The target is a PadR family transcriptional regulator from Pseudonocardia.

Target sequence: MMRSYVQAHLDLLLLAAIRAEPGDGAAVIRHLRERSGGKFAPSSQRVYAALHHLERNRLVERYPEPRRYTLTNSGRRSLEMKRKELDSFVAGVHAVLGQGGAKARPTRAPAASPGSRSPRRG

Starting minibinder sequence: SKILITKKQLLKLARPIYDILVKNFSDDDFDFGTDEDGLSSFVYYLDHLADELAEESDEEGDDDDEEVDLEEVFESILRMLQ

Computed backbone of the complex, before any changes:
């Protein structure tokens, strides 16, 4: 069951793991497992197929010493876009589910909350 | 007894190994894809496997002529199929 969600977001997860901890394929798999508390354990087959795809699309590149993946500029932009899209989706899901009872304040954002100094007439 | 094979020789065997695995295992068990992208992803996996096995020696890491133990290669492939 969890496997379907991991598979659907595998590109995002791999890009995030590589940015956080550049390493080889085994290190990337270990990173996902450890950071998720074991929840994200995609098969090696799927991870290597996805890494191959990311490299062909020039989102990651391999270096030989030490052997590791790193993100390209395009990879960093793709990660940022995918992260924002996921955050937006999760927020929408929580809104539909009525998340958190009354503690989640509606988004009537305070209009002119003073955040700091702003003396223009200085 | 050990059977030593170079990385270059191993990668030349990728197509016949891939074809056998696709024919004899279901997509649930072996799934790099079944099209031509699947073969190149399997080659990609073998390339990484060879590098990992060679790193155990600490002597070399950049040469396609490095040797790996063929039994360890097959054991790793079988473990991947779980």
């Amino acid at each position: 069951m969890m496997r379907s969600y991991v598979q659907a977001h595998l590109d995002l997860l791999l890009l995030a793991a590589i940015r956080a901890e550049p390493g080889d394929g085994a290190a990337v798999i270990r990173h996902l497992r450890e950071r998720s508390g074991g929840k994200f354990a995609p098969s090696s087959q799927r991870v290597y197929a996805a890494l191959h795809h990311l490299e062909r699309n020039r989102l990651v590149e391999r270096y030989p010493e030490p052997r590791r993946y790193t993100l390209t500029n395009s990879g960093r932009r793709s990660l940022e876009m995918k992260r924002k899209e996921l955050d937006s989706f999760v927020a929408g899901v929580h809104a539909v589910l009525g998340q958190g009872g009354a503690k989640a304040r509606p988004t009537r954002a305070p209009a002119a909350s003073p955040g700091s100094r702003s003396p223009r007439r200085g | 007894s050990k059977i030593l094979i170079t990385k270059k020789q191993l990668l030349k065997l990728a197509r016949p190994i891939y074809d056998i695995l696709v024919k004899n295992f279901s997509d649930d068990d072996f799934d790099f894809g079944t099209d031509e992208d699947g073969l190149s992803s399997f080659v990609y996996y073998l390339d990484h496997l060879a590098d990992e096995l060679a790193e155990e020696s600490d002597e070399e890491g950049d040469d396609d002529d490095e040797e790996v133990d063929l039994e360890e290669v097959f054991e790793s492939i079988l473990r991947m199929l779980q």

Every structure and binding effect described here is computed rather than measured, and remains a prediction however plausible it looks.

## Asp37Glu

If Asp37Glu is adopted in the binder, is it worth keeping? Not especially; predicted binding barely changes. Asp37, in the binder's second helix, forms a salt bridge with the target's Arg56, and glutamate makes the same bridge with a side chain one carbon longer. Some added packing elsewhere brings no clear benefit, so the starting design remains the incumbent.

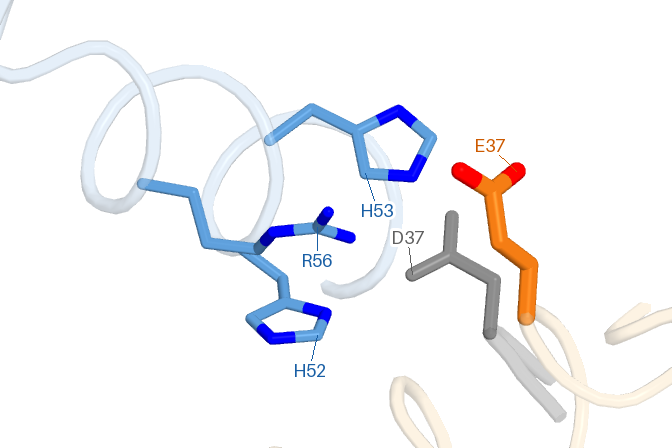
Asp37Glu, with the old side chain in gray, the new one in orange, and the target's His52, His53 and Arg56 in blue. These views use one predicted model apiece and draw its polar contacts as dashes; a bond that most other predictions lack is treated as absent in the text.

## Tyr45Val

Will Tyr45Val let the binder engage the target more strongly? No, far less strongly, according to the prediction. The binder's Tyr45, also in the second helix, rests against the target's Tyr48. With valine there, the candidate cannot be placed on the target with confidence. A short, branched side chain probably cannot supply the broad surface of an aromatic ring, and valine is also less at home in a helix.

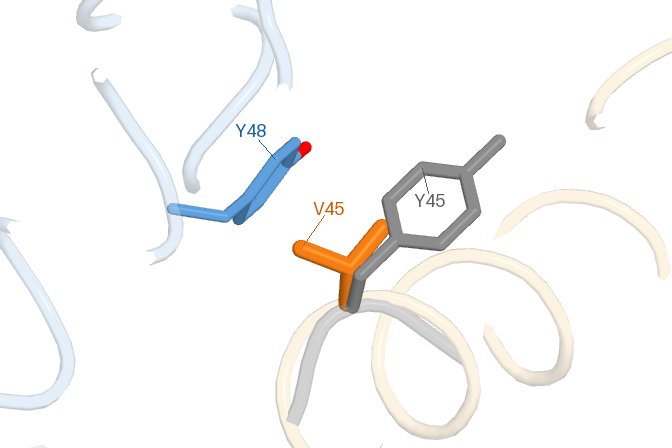
Tyr45Val laid onto the earlier design's pose, beside the target's Tyr48.

## Phe30Gly and Tyr44Phe

Rank a candidate carrying Phe30Gly and Tyr44Phe against the incumbent: which binds more strongly? The incumbent, by a wide predicted margin. From the second helix, the binder's Tyr44 packs against the target's Tyr48, Leu51, His52 and Tyr69, and hydrogen bonds to the target's Glu55 and Tyr69. Phe30, in a binder loop, only grazes the target's Gln45.

The candidate has no reliable bound arrangement. Phenylalanine lacks tyrosine's hydrogen-bonding hydroxyl, and glycine may loosen the loop, so either change or both could be responsible.

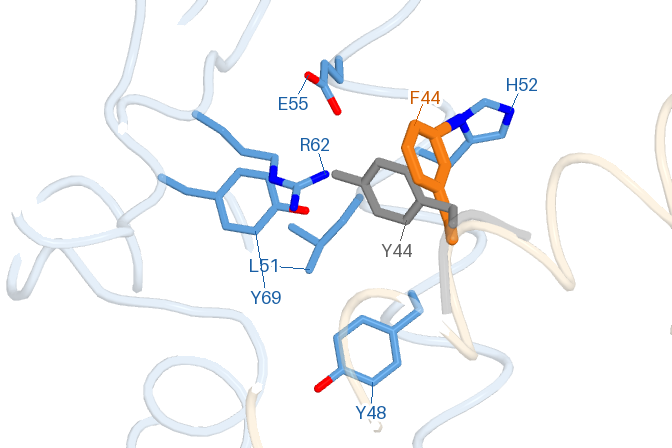
Tyr44Phe among the target's Tyr48, Leu51, His52, Glu55, Arg62 and Tyr69.

## Asp47Glu

Consider Asp47Glu. Does it raise, lower or preserve binding? It is predicted to preserve it. At this position in the binder's second helix, either acid forms a salt bridge with the target's Arg62. Arginine is long and flexible, which may let it accommodate partners of different reach. The incumbent keeps its aspartate.

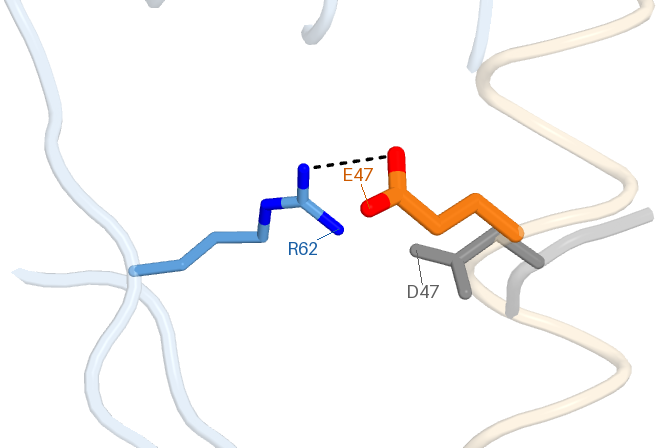
Asp47Glu beside the target's Arg62.

## Ser40Thr

Would the binder bind better or worse after Ser40Thr? Much worse, as modelled. Ser40, in the binder's second helix, makes only glancing contact with the target's His52 and Arg56, yet threonine leaves the candidate without a convincing fit. Such light contacts do not explain so large a loss. The extra methyl group might crowd its neighbors or strain the helix.

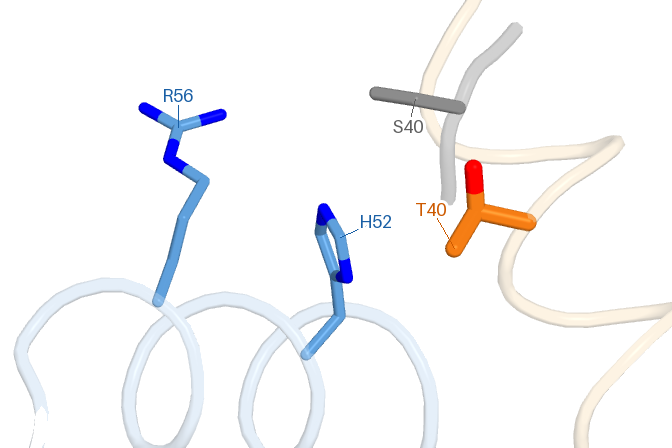
Ser40Thr near the target's His52 and Arg56.

## His48Asn

His48Asn: keep or toss? Keep; predicted binding improves, and this candidate becomes the incumbent. The binder's His48, in the second helix, lies against the target's Tyr48 and Arg62 and hydrogen bonds to its Tyr69. Asparagine retains the Tyr48 contact and the hydrogen bond but no longer leans on Arg62.

Losing a contact is not an obvious route to improvement. One reading is that a smaller polar side chain makes the useful bond while fitting the space more comfortably.

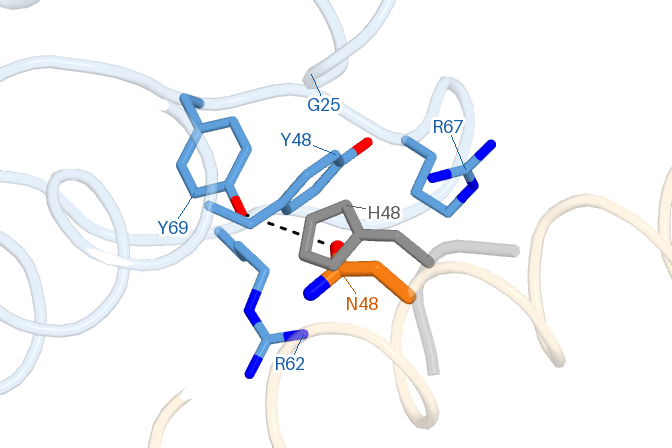
His48Asn with the target's Tyr48, Arg62, Arg67 and Tyr69.

## Phe32Ile and Glu55Lys

If Phe32Ile and Glu55Lys are adopted together, are they worth keeping? No, computed binding declines sharply. In the incumbent, the binder's loop residue Phe32 sits against the target's Gln45, and the binder's Glu55, in the second helix, now forms a salt bridge with the target's Arg67.

No dependable complex emerges for the candidate. Lysine would put a positive charge near that arginine, while isoleucine would replace a flat ring with a branched chain. The pairing leaves the cost of each unknown.

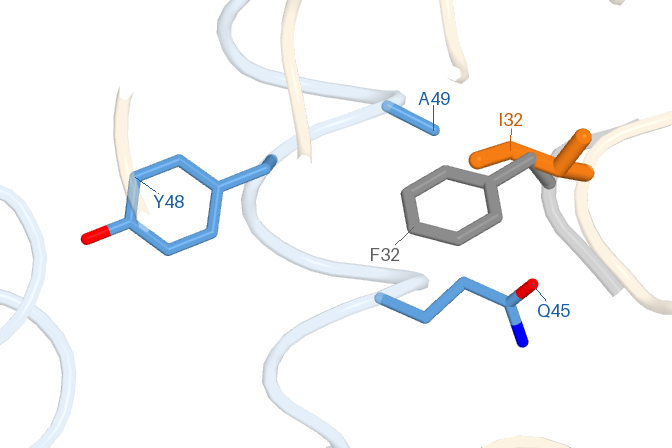
Phe32Ile near the target's Gln45, Tyr48 and Ala49.

## Phe32Asn and Asn48Tyr

Will Phe32Asn with Asn48Tyr give the binder a firmer hold? No, the expected hold is far weaker, and its position on the target becomes uncertain. The first change removes the ring that covers the target's Gln45. The second puts a bulky ring where the binder's Asn48 touches the target's Tyr48 and bonds to its Tyr69. Crowding there would fit the advantage of asparagine over histidine, but the loss of Phe32 could equally account for the result.

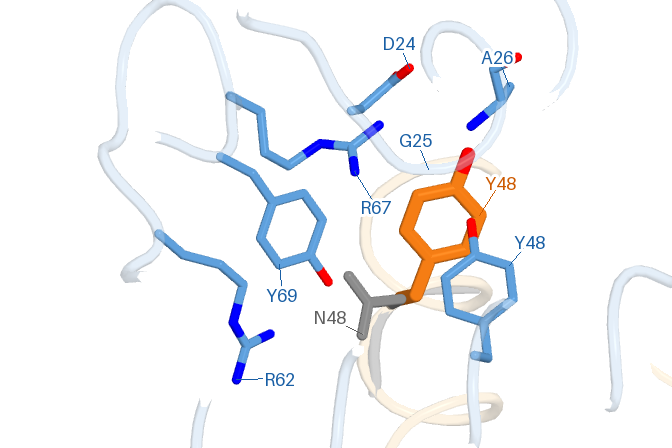
Asn48Tyr laid onto the earlier design's pose, with the target's Tyr48, Arg62, Arg67 and Tyr69.

## Tyr45Asn and Glu55Phe

Set Tyr45Asn plus Glu55Phe against the incumbent: which binds more strongly? The incumbent is predicted to be far stronger, and the candidate finds no settled placement. The binder gives up both the ring that meets the target's Tyr48 and the acid that pairs with its Arg67. Given the valine result, losing the binder's Tyr45 may be enough, although this candidate cannot separate the two effects.

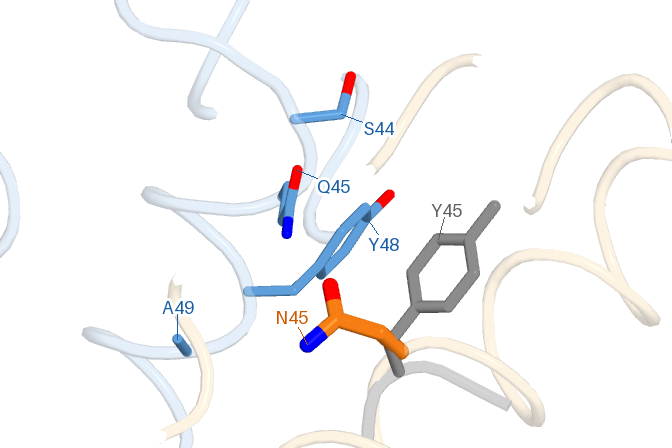
Tyr45Asn beside the target's Ser44, Gln45, Tyr48 and Ala49.

## Phe30Trp

Consider Phe30Trp. Does binding rise, fall or hold steady? In the prediction it holds steady, so the incumbent stays. Tryptophan, like phenylalanine, only brushes the target's Gln45 from the binder's loop. Next door, the binder's Asp31 gains a hydrogen bond to the target's Ser43 and packing against its Gln45 and Arg46, while the binder's Met80, in the third helix, loses a backbone hydrogen bond to Gln45. These shifts may roughly cancel.

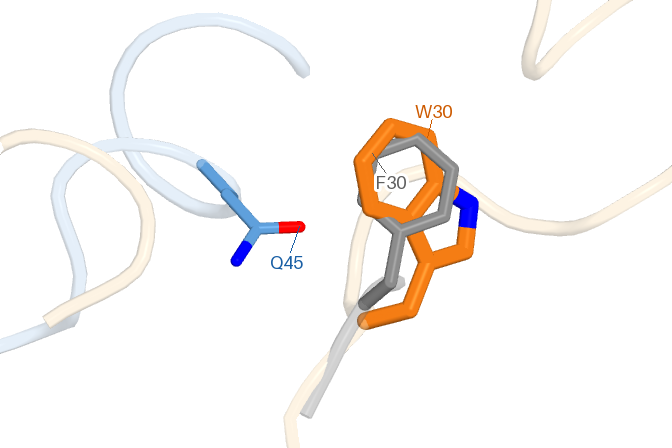
Phe30Trp beside the target's Gln45.

## Phe32Tyr and Tyr45Arg

Would binding be better or worse after Phe32Tyr and Tyr45Arg? Far worse, the prediction suggests, with no trustworthy bound structure. The first change adds a hydroxyl to the ring lying on the target's Gln45. The second replaces the aromatic partner of the target's Tyr48 with a flexible, charged chain. Earlier losses at binder position 45 make arginine the likelier cause, but they do not clear Phe32Tyr.

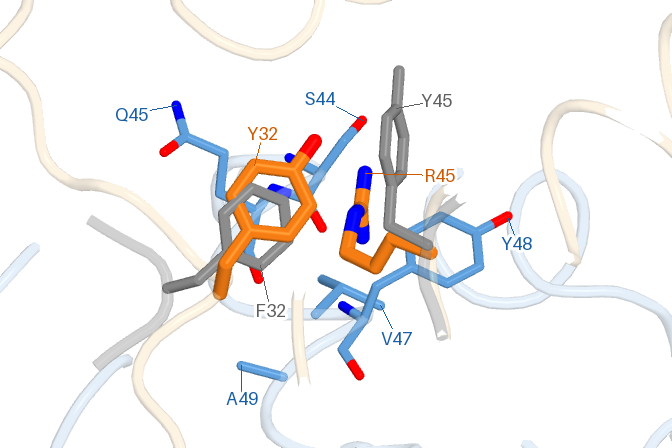
Phe32Tyr and Tyr45Arg laid onto the earlier design's pose, near the target's Gln45, Tyr48 and Ala49.

## Asp19Lys

Asp19Lys: keep or toss, as far as binding goes? Either; modelled binding is essentially unaffected. Position 19 is in the binder's first helix, where neither side chain makes lasting contact with the target. That distance from the interface probably explains why even a reversed charge matters so little. The incumbent retains Asp19.

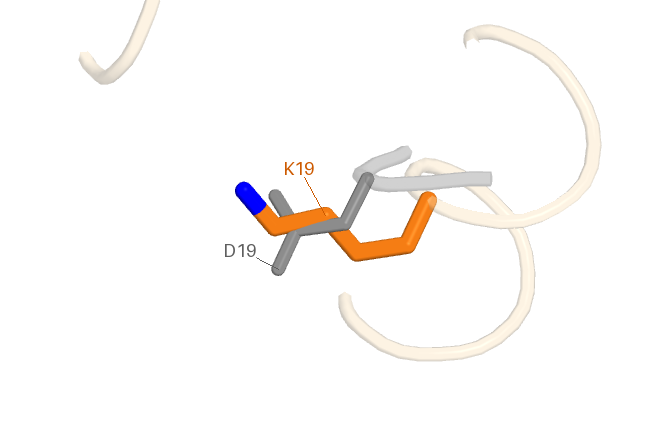
Asp19Lys, with no target residue close enough to be drawn.

## Phe32Tyr and Tyr44Ala

If the binder takes on Phe32Tyr and Tyr44Ala, should it keep them? No, predicted binding falls steeply, and no clear docking arrangement remains. In the incumbent, the binder's Tyr44 nestles among the target's Tyr48, Leu51, His52, Glu55, Arg62 and Tyr69, hydrogen bonding to that Glu55 and Tyr69. Alanine can neither fill the space nor make the bonds. This seems the larger disruption, though the hydroxyl added near the target's Gln45 may contribute.

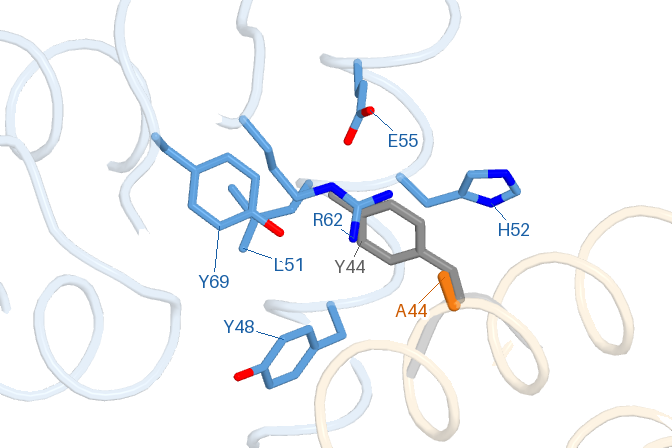
Tyr44Ala laid onto the earlier design's pose, among the target's Tyr48, Leu51, His52, Glu55, Arg62 and Tyr69.

## Tyr44Arg

Will Tyr44Arg let the binder engage more strongly? No, the computed interaction is much weaker, and the candidate has no well-defined place on the target. Arginine could in principle pair with the target's Glu55, but it would also bring positive charge toward the target's Arg62 and remove the ring that lies against its Tyr48, Leu51 and His52. This single change isolates the importance of the binder's Tyr44, and suggests that size and hydrogen bonding alone cannot replace it.

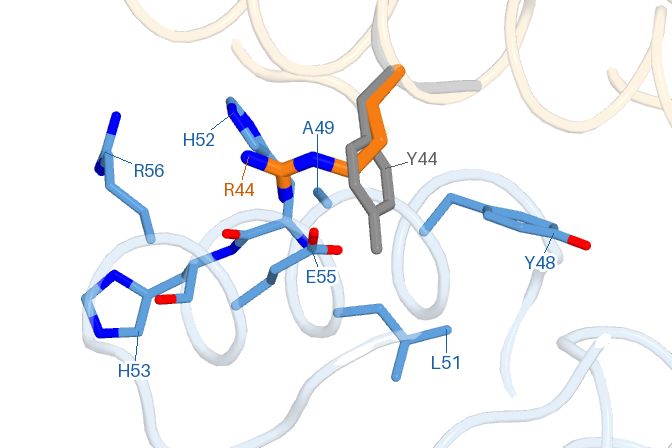
Tyr44Arg with the target's Tyr48, Leu51, His52, Glu55 and Arg56.

## Glu52Lys

Rank Glu52Lys against the incumbent: which binds more strongly? The candidate is predicted to, and it becomes the incumbent, carrying Asn48 with it. The binder's Glu52, in the second helix, scarcely reaches the target's Arg67, whereas lysine packs against it. The binder's Met80 meanwhile loses its backbone hydrogen bond to the target's Gln45.

Charge alone would argue against lysine beside arginine, but its long hydrocarbon stem may provide contact while the charged tip points away. It might also suit the target's Asp24, which lies close to this position in the starting design.

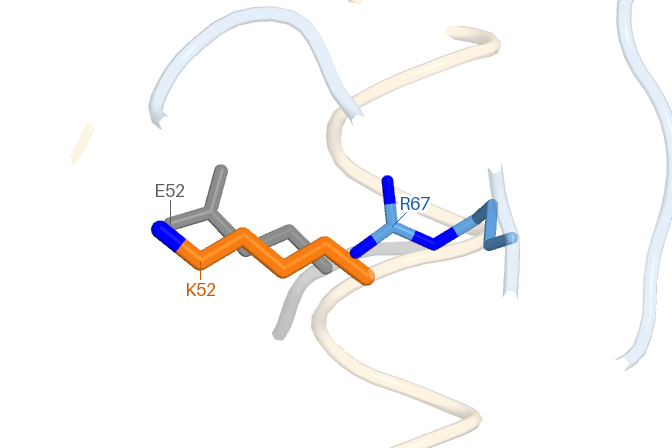
Glu52Lys beside the target's Arg67.

## Asp29Lys and Ser41Asp

Consider Asp29Lys with Ser41Asp. Do they raise, lower or preserve binding? They raise predicted binding, and both join the incumbent. In the binder's loop, Lys29 keeps the backbone hydrogen bond to the target's Gln45. In the second helix, Asp41 touches the target's Ala49 and hydrogen bonds to its His52, just as serine does.

The new contacts come from the binder's Asp31, which now packs against the target's Gln45 and Arg46. Lysine may help the acidic loop settle, or aspartate may be a better partner for the histidine, but neither change can take the credit alone.

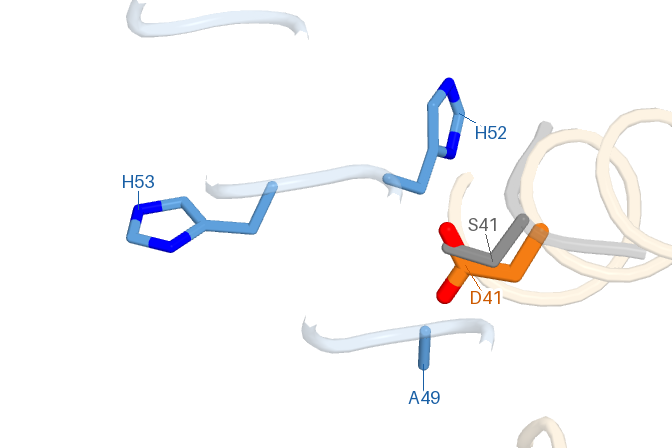
Ser41Asp with the target's Ala49, His52 and His53.

## What the target asks of a binder

The best design overall carries Asp29Lys, Ser41Asp, His48Asn and Glu52Lys. It is predicted to bind far better than the starting design, with a confidently modelled interface.

Final sequence: SKILITKKQLLKLARPIYDILVKNFSDDKFDFGTDEDGLSDFVYYLDNLADKLAEESDEEGDDDDEEVDLEEVFESILRMLQ

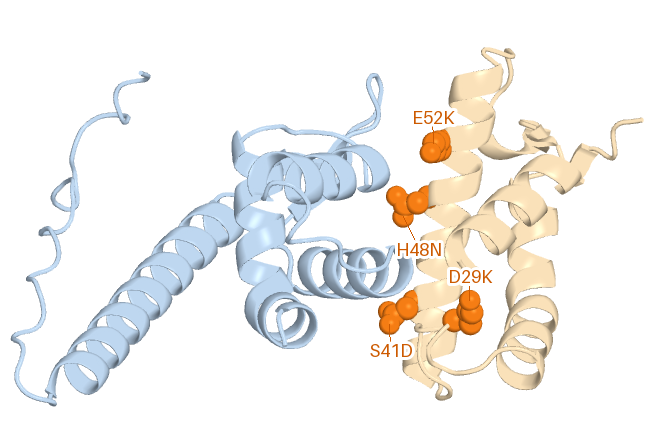
The whole final complex, with the target in pale blue, the binder in pale orange and the side chains that differ from the start as orange spheres.

The predictions favor an interface built around two tyrosines in the binder's second helix. Tyr44 supplies a ring for the surface around the target's Tyr48, Leu51 and His52, plus hydrogen bonds to the target's Glu55 and Tyr69. Tyr45 supplies another ring against the target's Tyr48.

Around them, the favored binder has a compact hydrogen-bonding residue at 48, lysine at 52 and serine at 40. Its acids at 47 and 55 pair with the target's Arg62 and Arg67, and either acid length serves at 37 and 47. The binder's Asp31 pairs with the target's Arg46, while its Phe32 and Met80 rest on the target's Gln45, though none of these three is tested alone. The binder's Lys29 and Asp41 are supported only as a pair.

The predictions argue against trading either central tyrosine for a small or charged side chain, and against threonine at binder position 40. Replacing the binder's Phe32 or Glu55, putting glycine at 30, or putting tyrosine at 48 also calls for caution, although each is seen only alongside another change.